# Minibinder variants against an RNA 2',3'-cyclic phosphodiesterase

Target, the *Halobacillus* RNA 2',3'-cyclic phosphodiesterase: MNSHYFVGIQVPRELAGHLSSWQHTLQKHMRYKVWTNAEDFHVTLKFLGAASDEKINRLMSMLQQQNLPDAFSTTVGPAGGFGHPEAPRVFLAEVEKPPGLVKLYKRVEEAAAASGWEREKRDFHPHITLAKKQAEGRSPLSLSHVPAVFQQQFSIMVERITLYRIHPGENPKYKDVFTIDL

Starting binder: MKSGITEEELFEQARFYVEENPELNDFSDEQLRKIASSIIKEGKKYQYDEEMIVLDILDELIEIKKKQ

Here is the predicted structure of the unmutated complex.
């Protein structure tokens, strides 16, 4: 059975609660067509798209052979946006790039390349999408006095990576298929 | 985005999904190409990454079927 997949970092439950609070505050300022379910918050390391079972099995084998970093901490926040500053098409939480995350990203890219995926040519910009496809309103991030909630920063431990299967039409949309502890 | 997903690649991903999901099998290639073209155009305008673009077409196919 063939499906769509990505490799990512799952957001811990406590942080998911905080990001949901950001979504509730954001709804007072903007309408977006898509709001990420709290169980679906993640940082994408590699989007895989459509893949056969065979190609996915190769990737899982290659990921297990990688010299991945030990668990490390990173910082999530403040809020940010992708697209037009006053009306971003994506509203997100920024994620810092400590050396562990940079190494993790590179190892995942290496495993994917060895398994038949093209290397990403764009710079790695880790983030957590909260809402996308803006429909109406003006970004609170463009105000002279940005709401304090959007300036929050949280420390999290990155302790594993997960291969997710995408289930369009479901909510939550992503299912854990395979996990590697760091 | 210079090396992102192309319109043909997006169409192929959509067709792949439709073939694996019988409830969607009445989409023609022509319909899929029109939807892919529209989503690629929006993605270029807003510099969406491949993940967003692919998720967008899968969600759109389901939304169209919900309305039928």
């Amino acid at each position: 059975m063939n499906s769509h997949y990505f490799v990512g970092i799952q957001v811990p439950r406590e942080l998911a609660g905080h990001l949901s609070s950001w979504q509730h505050t954001l709804q007072k300022h903007m309408r977006y067509k898509v709001w990420t379910n709290a169980e679906d918050f993640h940082v994408t390391l590699k989007f895989l798209g459509a893949a056969s079972d065979e190609k996915i099995n190769r990737l899982m084998s290659m990921l297990q052979q990688q010299n991945l970093p030990d668990a490390f901490s990173t910082t999530v926040g403040p809020a940010g946006g992708f697209g037009h500053p006053e009306a971003p098409r994506v509203f997100l939480a920024e994620v810092e790039k400590p050396p562990g995350l940079v190494k993790l990203y590179k190892r995942v890219e290496e495993a994917a390349a060895a398994s038949g995926w093209e290397r990403e040519k764009r710079d790695f910009h880790p983030h957590i999408t909260l809402a996308k496809k803006q429909a109406e309103g003006r970004s609170p991030l463009s105000l002279s006095h940005v709401p304090a909630v959007f300036q929050q920063q949280f420390s999290i431990m990155v302790e594993r990576i997960t291969l997710y299967r995408i289930h369009p039409g479901e909510n939550p949309k992503y299912k854990d298929v395979f996990t590697i502890d760091l | 985005m210079k090396s992102g997903i192309t319109e043909e690649e997006l169409f192929e991903q959509a067709r792949f999904y439709v073939e694996e999901n019988p409830e969607l099998n009445d989409f023609s290639d022509e319909q899929l190409r029109k939807i892919a073209s529209s989503i690629i155009k929006e993605g270029k305008k807003y510099q969406y990454d491949e993940e967003m673009i692919v998720l967008d077409i899968l969600d759109e196919l389901i939304e169209i079927k919900k309305k039928q």

All structures and effects here are computed predictions, and no binding was measured.

## Variant 1

Binder Tyr17 rests on target His4 and Pro168. Glu20 and Gln47 only graze the target, and Ile40 makes no lasting contact. If Tyr17Leu/Glu20Val/Ile40Ala/Gln47Gly were the only difference from the reference (the best design so far), would predicted binding remain the same?

No, it would decrease sharply. No reliable placement emerges. Losing the Tyr17 ring may matter, as it has the firmest contacts of the four.

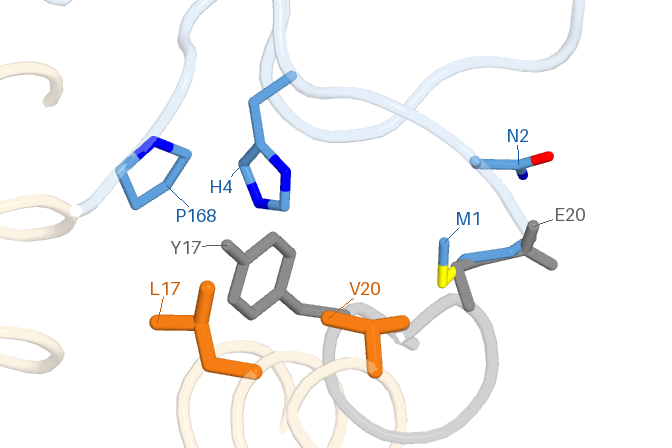
Tyr17Leu/Glu20Val near target Met1, Asn2, His4 and Pro168, with old side chains gray, new ones orange and target residues blue. The close-ups each come from a single predicted structure, whose polar contacts are dashed; the discussion ignores those that don't recur across predictions.

## Variant 2

Binder Gln13 hydrogen-bonds to target His4 and Ala50, and Tyr48 lies against target Arg89 and Val90. Gly4 and Ile57 lack steady contacts. Might Gly4Asp/Gln13Glu/Tyr48Asp/Ile57Ala be expected to bind more poorly?

No, it should bind far better, and it becomes the reference. Glu13 keeps both hydrogen bonds, while Asp4 and Asp48 form salt bridges with target Arg122 and Arg89, respectively. Matching these positive charges probably outweighs the lost bridge from binder Asp56 to target Lys132.

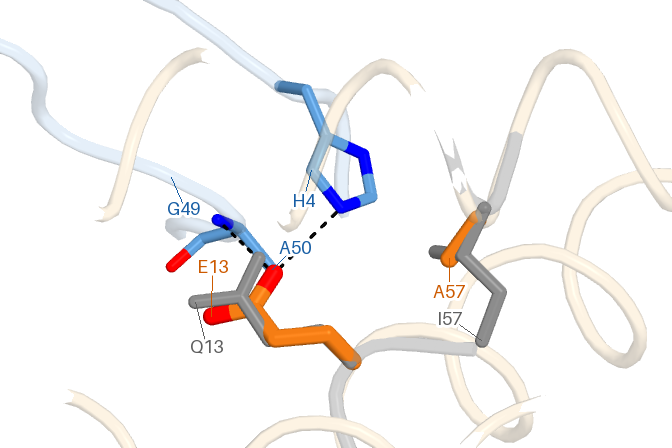
Gln13Glu/Ile57Ala with target His4, Gly49 and Ala50.

## Variant 3

Binder Lys2 touches target Glu118, Phe16 touches Ala50, and Ile62 touches Pro168 and Gly169. Is Lys2Gly/Phe16Ala/Ile62Val predicted to bind worse than the reference?

No, it is predicted to bind better, and these mutations also carry forward. The Gly2 backbone hydrogen-bonds to target Arg122, Asp4 pairs with target Lys121, and Val62 keeps the old contacts. Ala16 hardly reaches the target, but Glu13 gains a backbone hydrogen bond to target His4. Smaller residues may allow a closer fit.

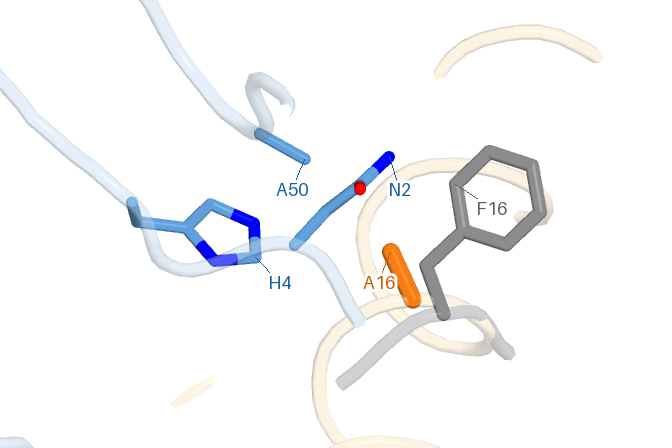
Phe16Ala beside target Asn2, His4 and Ala50.

## Variant 4

In binder helix 1, Tyr17 meets target Pro168 and Glu20 meets Met1. In helix 3, Leu55 meets target Ile166, and Leu58 meets His4 and Pro168. Does Tyr17Phe/Glu20Asp/Leu55Lys/Leu58Arg improve predicted binding?

No, it makes it much worse, with no dependable binding geometry. Putting positive charges on a largely nonpolar patch is a plausible cause.

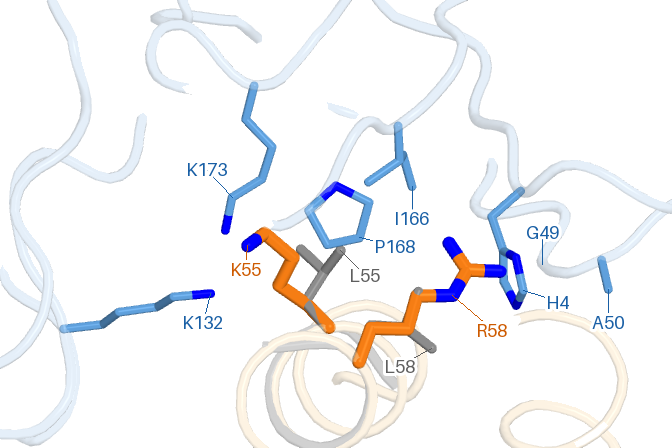
Leu55Lys/Leu58Arg overlaid on the reference pose, near target His4, Ile166 and Pro168.

## Variant 5

Binder Glu20 touches target Met1, Glu51 hydrogen-bonds to Thr44 and leans on Phe47, and Asp59 pairs with Lys173. With Glu20Ala/Glu51Gly/Asp59Tyr, would modelled binding stay the same?

No, it would fall steeply, and the binder's position becomes uncertain. Two polar anchors are removed, and glycine may also weaken helix 3.

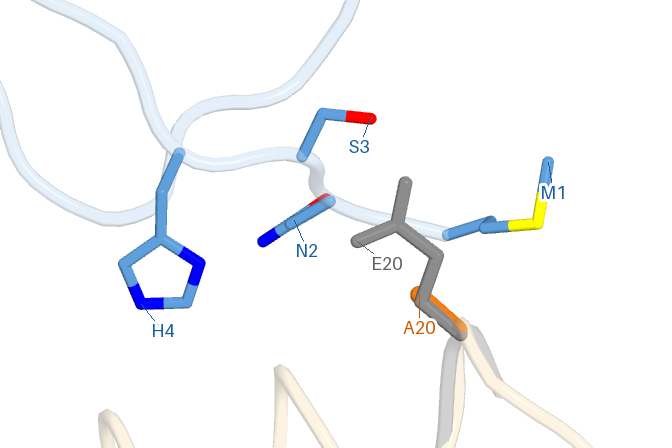
Glu20Ala overlaid on the reference pose, beside target Met1 to His4.

## Variant 6

Binder Glu50 and Val54 both contact target Phe47, while Glu20 touches Met1 and Leu58 touches His4 and Pro168. Might Glu20Leu/Glu50Ile/Val54Lys/Leu58Gln be expected to bind more poorly?

Yes, far poorer binding is expected, and no convincing complex forms. Polar side chains at 54 and 58 probably suit these ring surfaces badly.

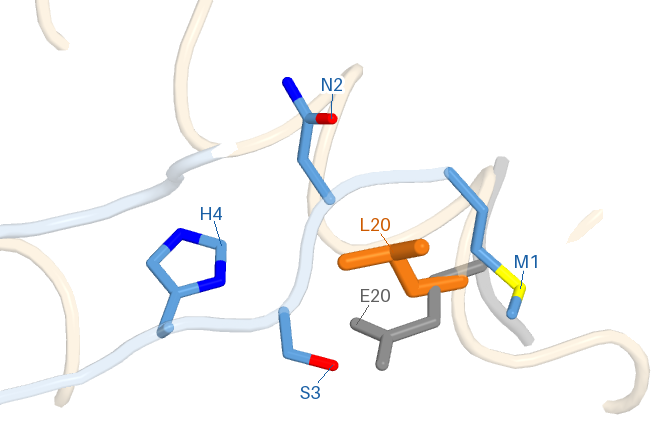
Glu20Leu overlaid on the reference pose, near target Met1 to His4.

## Variant 7

Binder Glu20 contacts target Met1, loop residue Asp48 pairs with Arg89, and Val54 sits on Phe47. Is Glu20Asn/Asp48Gln/Val54Met predicted to be worse than the reference?

Yes, much worse. Asn20 keeps its contact and Met54 additionally reaches target His4, but neutral Gln48 only brushes Arg89. Binder Gly2 and Asp4 also release target Arg122 and Lys121, so lost charge pairing may be responsible.

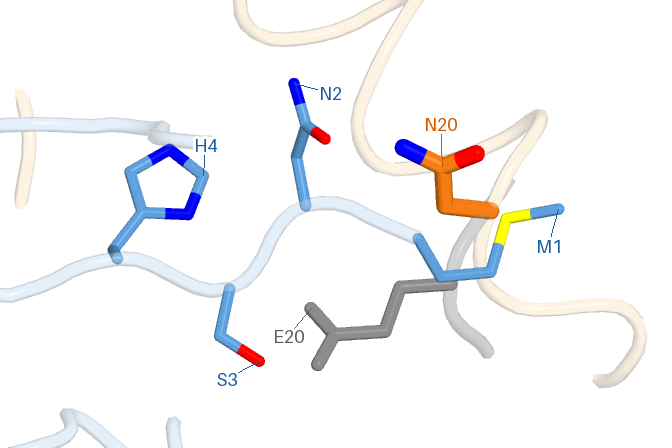
Glu20Asn next to target Met1 to His4.

## Variant 8

Binder Met1 skims target Arg122, and Glu20 touches the target's own Met1. Met52 lies against target Arg89, Lys132 and Lys133, and Leu55 against Ile166. Does Met1Gln/Glu20Met/Met52Trp/Leu55Trp make a better predicted binder?

No, a far worse one, which cannot be placed reliably. Two tryptophans may overcrowd the contact face of helix 3.

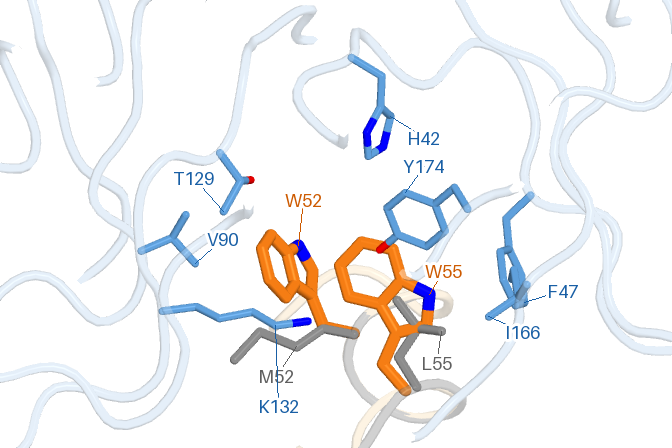
Met52Trp/Leu55Trp overlaid on the reference pose, among target Phe47, Val90, Lys132 and Ile166.

## Variant 9

Binder Gly2 hydrogen-bonds to target Arg122, Glu13 to His4 and Ala50, and Asp48 pairs with Arg89. If Gly2Lys/Glu13Gln/Asp48Tyr were the only change, would computed binding hold steady?

No, it would drop greatly. With these starting residues restored, Gln13 keeps the hydrogen bonds, but Lys2 loses contact and Tyr48 merely rests on Arg89. The missing salt bridge and backbone bond are the likeliest causes.

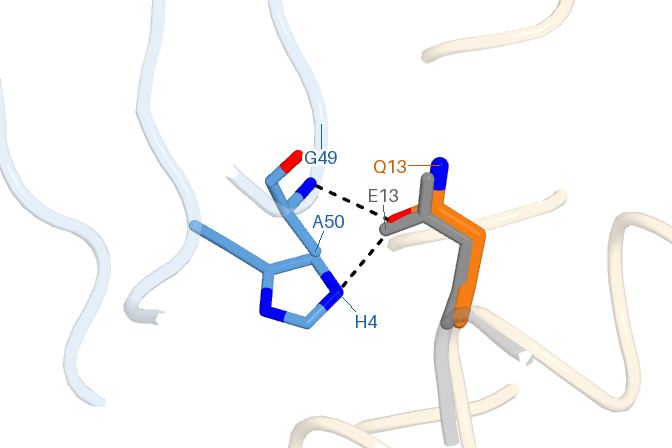
Glu13Gln with target His4, Gly49 and Ala50.

## Variant 10

Binder Glu20 meets target Met1, Glu51 meets Thr44 and Phe47, Leu55 meets Ile166, and Asp59 pairs with Lys173. Should Glu20Arg/Glu51Gln/Leu55Phe/Asp59Asn be expected to bind more poorly?

Yes, much more poorly. Gln51 preserves its contacts, and Arg20 and Phe55 add some. However, the salt bridges to target Lys173 and Lys121 vanish, as does the bond to Arg122. Extra packing apparently cannot compensate.

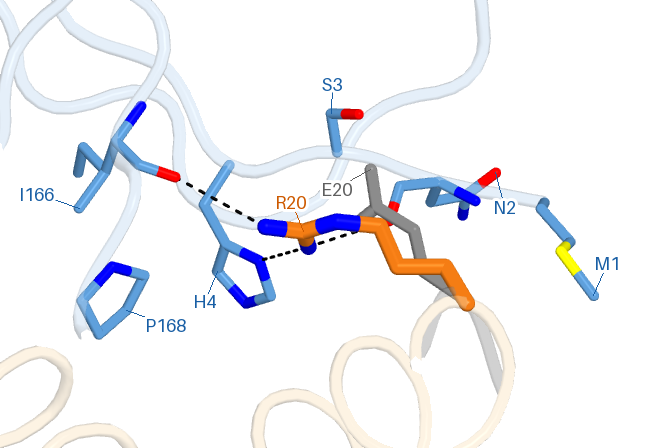
Glu20Arg near target Met1, Asn2 and Ser3.

## Variant 11

Binder Tyr17 and Leu58 share target Pro168, Tyr46 lies on Arg89, and Asp56 pairs with Lys133. Is Tyr17Met/Tyr46Lys/Asp56Trp/Leu58Asn a worse binder in the prediction?

Yes, far worse, with no trustworthy arrangement. Lys46 could repel target Arg89, while the other mutations sacrifice a salt bridge and alter the nonpolar cover on Pro168.

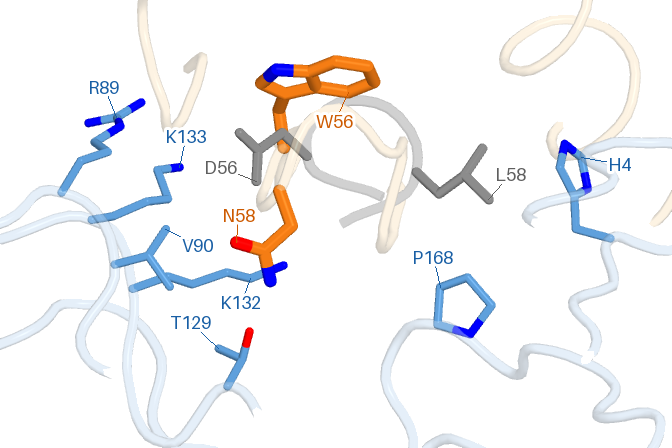
Asp56Trp/Leu58Asn overlaid on the reference pose, near target His4, Lys132, Lys133 and Pro168.

## Variant 12

Binder Glu13 hydrogen-bonds to target His4 and Ala50, Glu50 touches Phe47, Leu58 touches His4 and Pro168, and Asp59 pairs with Lys173. Does Glu13Asp/Glu50Arg/Leu58Phe/Asp59Leu improve predicted binding?

No, it worsens it, though not drastically. Arg50 and Phe58 retain the packing. The shorter Asp13 holds target His4 but misses Gly49 and Ala50, and Leu59 cannot pair with Lys173, which together may explain the decline.

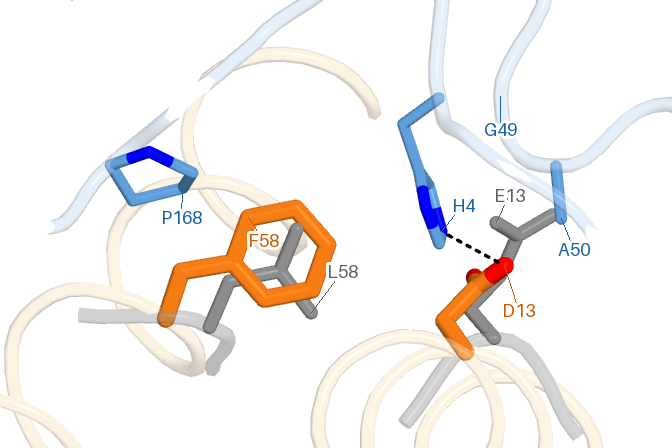
Glu13Asp/Leu58Phe with target His4, Gly49, Ala50 and Pro168.

## Variant 13

Binder Met1 grazes target Arg122, while Glu20, Tyr46 and Val54 touch target Met1, Arg89 and Phe47, respectively. Would Met1Leu/Glu20Asp/Tyr46Phe/Val54Thr leave predicted binding unchanged?

No, it would decrease substantially. Asp20, Phe46 and Thr54 keep their partners, yet the binder shifts and loses its links to target Lys121 and Arg122. The local contacts do not explain why.

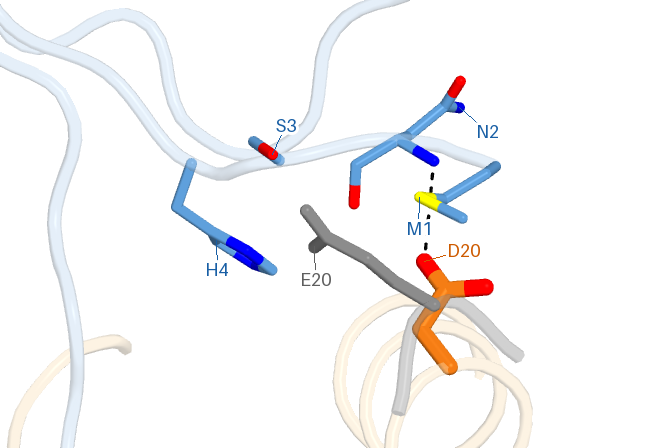
Glu20Asp beside target Met1 to His4.

## Variant 14

Binder Gly2 hydrogen-bonds to target Arg122, while Asp4, Asp48 and Asp56 pair with Lys121, Arg89 and Lys133, respectively. Might Gly2Arg/Asp4Tyr/Asp48Lys/Asp56Tyr be expected to bind more poorly?

Yes, far poorer binding is expected. The binder docks differently, with Lys48 and Tyr56 engaging target Glu120 and residues 2 and 4 detached. Trading acidic side chains for basic and aromatic ones probably spoils the charge match.

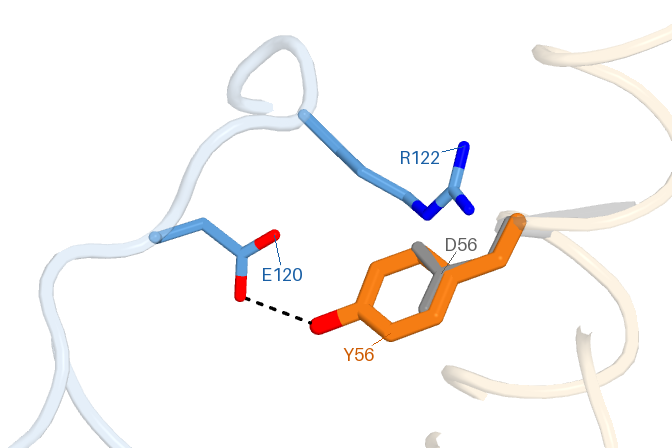
Asp56Tyr near target Glu120 and Arg122, with the reference binder overlaid on the variant's pose.

## Variant 15

Binder Asp4 pairs with target Lys121 and Glu42 with Arg89, while Glu20 touches Met1 and Leu55 touches Ile166. Is Asp4Glu/Glu20Lys/Glu42Asp/Leu55Phe predicted to be worse than the reference?

Yes, by a wide margin. Phe55 adds contacts with target Phe47 and Tyr174, but Glu4 and Asp42 lose their salt bridges, Lys20 scarcely reaches the target, and Glu13 loses much of its hold. Side-chain length seems to matter alongside charge.

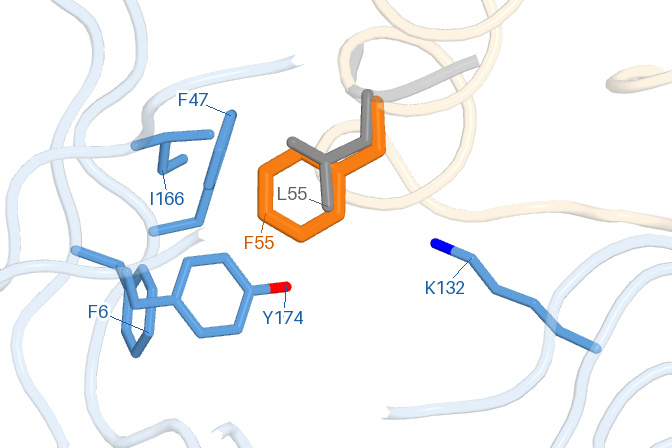
Leu55Phe among target Phe47, Ile166 and Tyr174.

## Variant 16

Binder Gly2 and Glu51 hydrogen-bond to target Arg122 and Thr44, respectively, Asp56 pairs with Lys133, and Leu58 covers His4 and Pro168. Does Gly2His/Glu51Asp/Asp56Tyr/Leu58Gln make a better predicted binder?

No, a much worse one. His2 is detached and the binder settles differently, with Asp51 bonding to target His127 and Thr129, Tyr56 to Asp123, and Gln58 to Gly83. These hydrogen bonds seem a poor exchange for the usual helix 3 contacts.

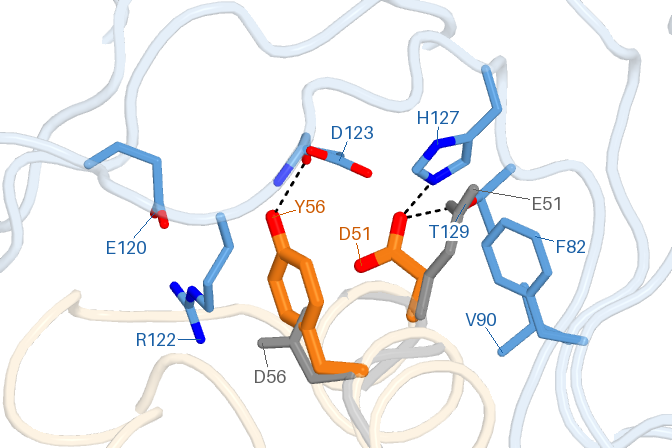
Glu51Asp/Asp56Tyr near target Arg122, Asp123, His127 and Thr129, with the reference binder overlaid on the variant's pose.

## What the target wants

Variant 3 is the best design, predicted to bind far better than the start through a confidently modelled interface.

Final binder: MGSDITEEELFEEARAYVEENPELNDFSDEQLRKIASSIIKEGKKYQDDEEMIVLDALDELVEIKKKQ

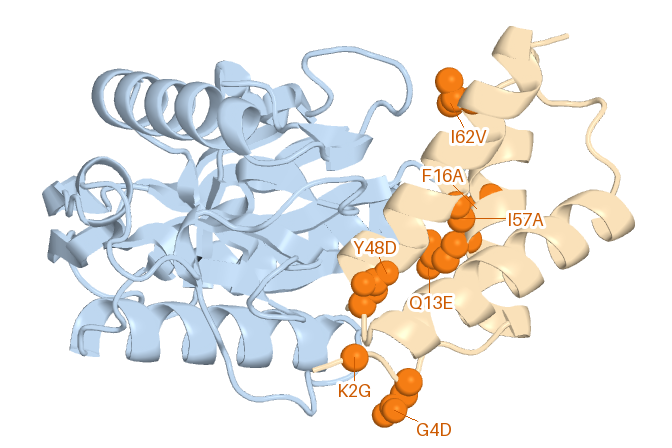
The final complex, with the target pale blue, the binder pale orange and side chains that differ from the start as orange spheres.

Every variant combines mutations, so individual preferences are inferences. The predictions favor acidic binder residues facing the target's basic ones: Asp4 at Lys121, Glu42 and Asp48 at Arg89, Asp56 at Lys133, and Asp59 at Lys173. They also favor binder Gly2 near target Arg122, Glu13 hydrogen-bonding to His4 and Ala50, and Glu51 to Thr44.

Packing falls to modest nonpolar side chains on helix 3 (Met52, Val54, Leu55, Leu58 and Val62), which cover target Phe47, Ile166, Pro168 and their neighbors, helped by binder Tyr17 and Tyr46.

The predictions discourage removing or resizing the acidic anchors, and putting polar residues or tryptophans on the nonpolar face. Binder Glu20 is worth keeping too: every variant replacing it fares far worse, although its light contact with target Met1 does not explain this, and the accompanying mutations may be responsible.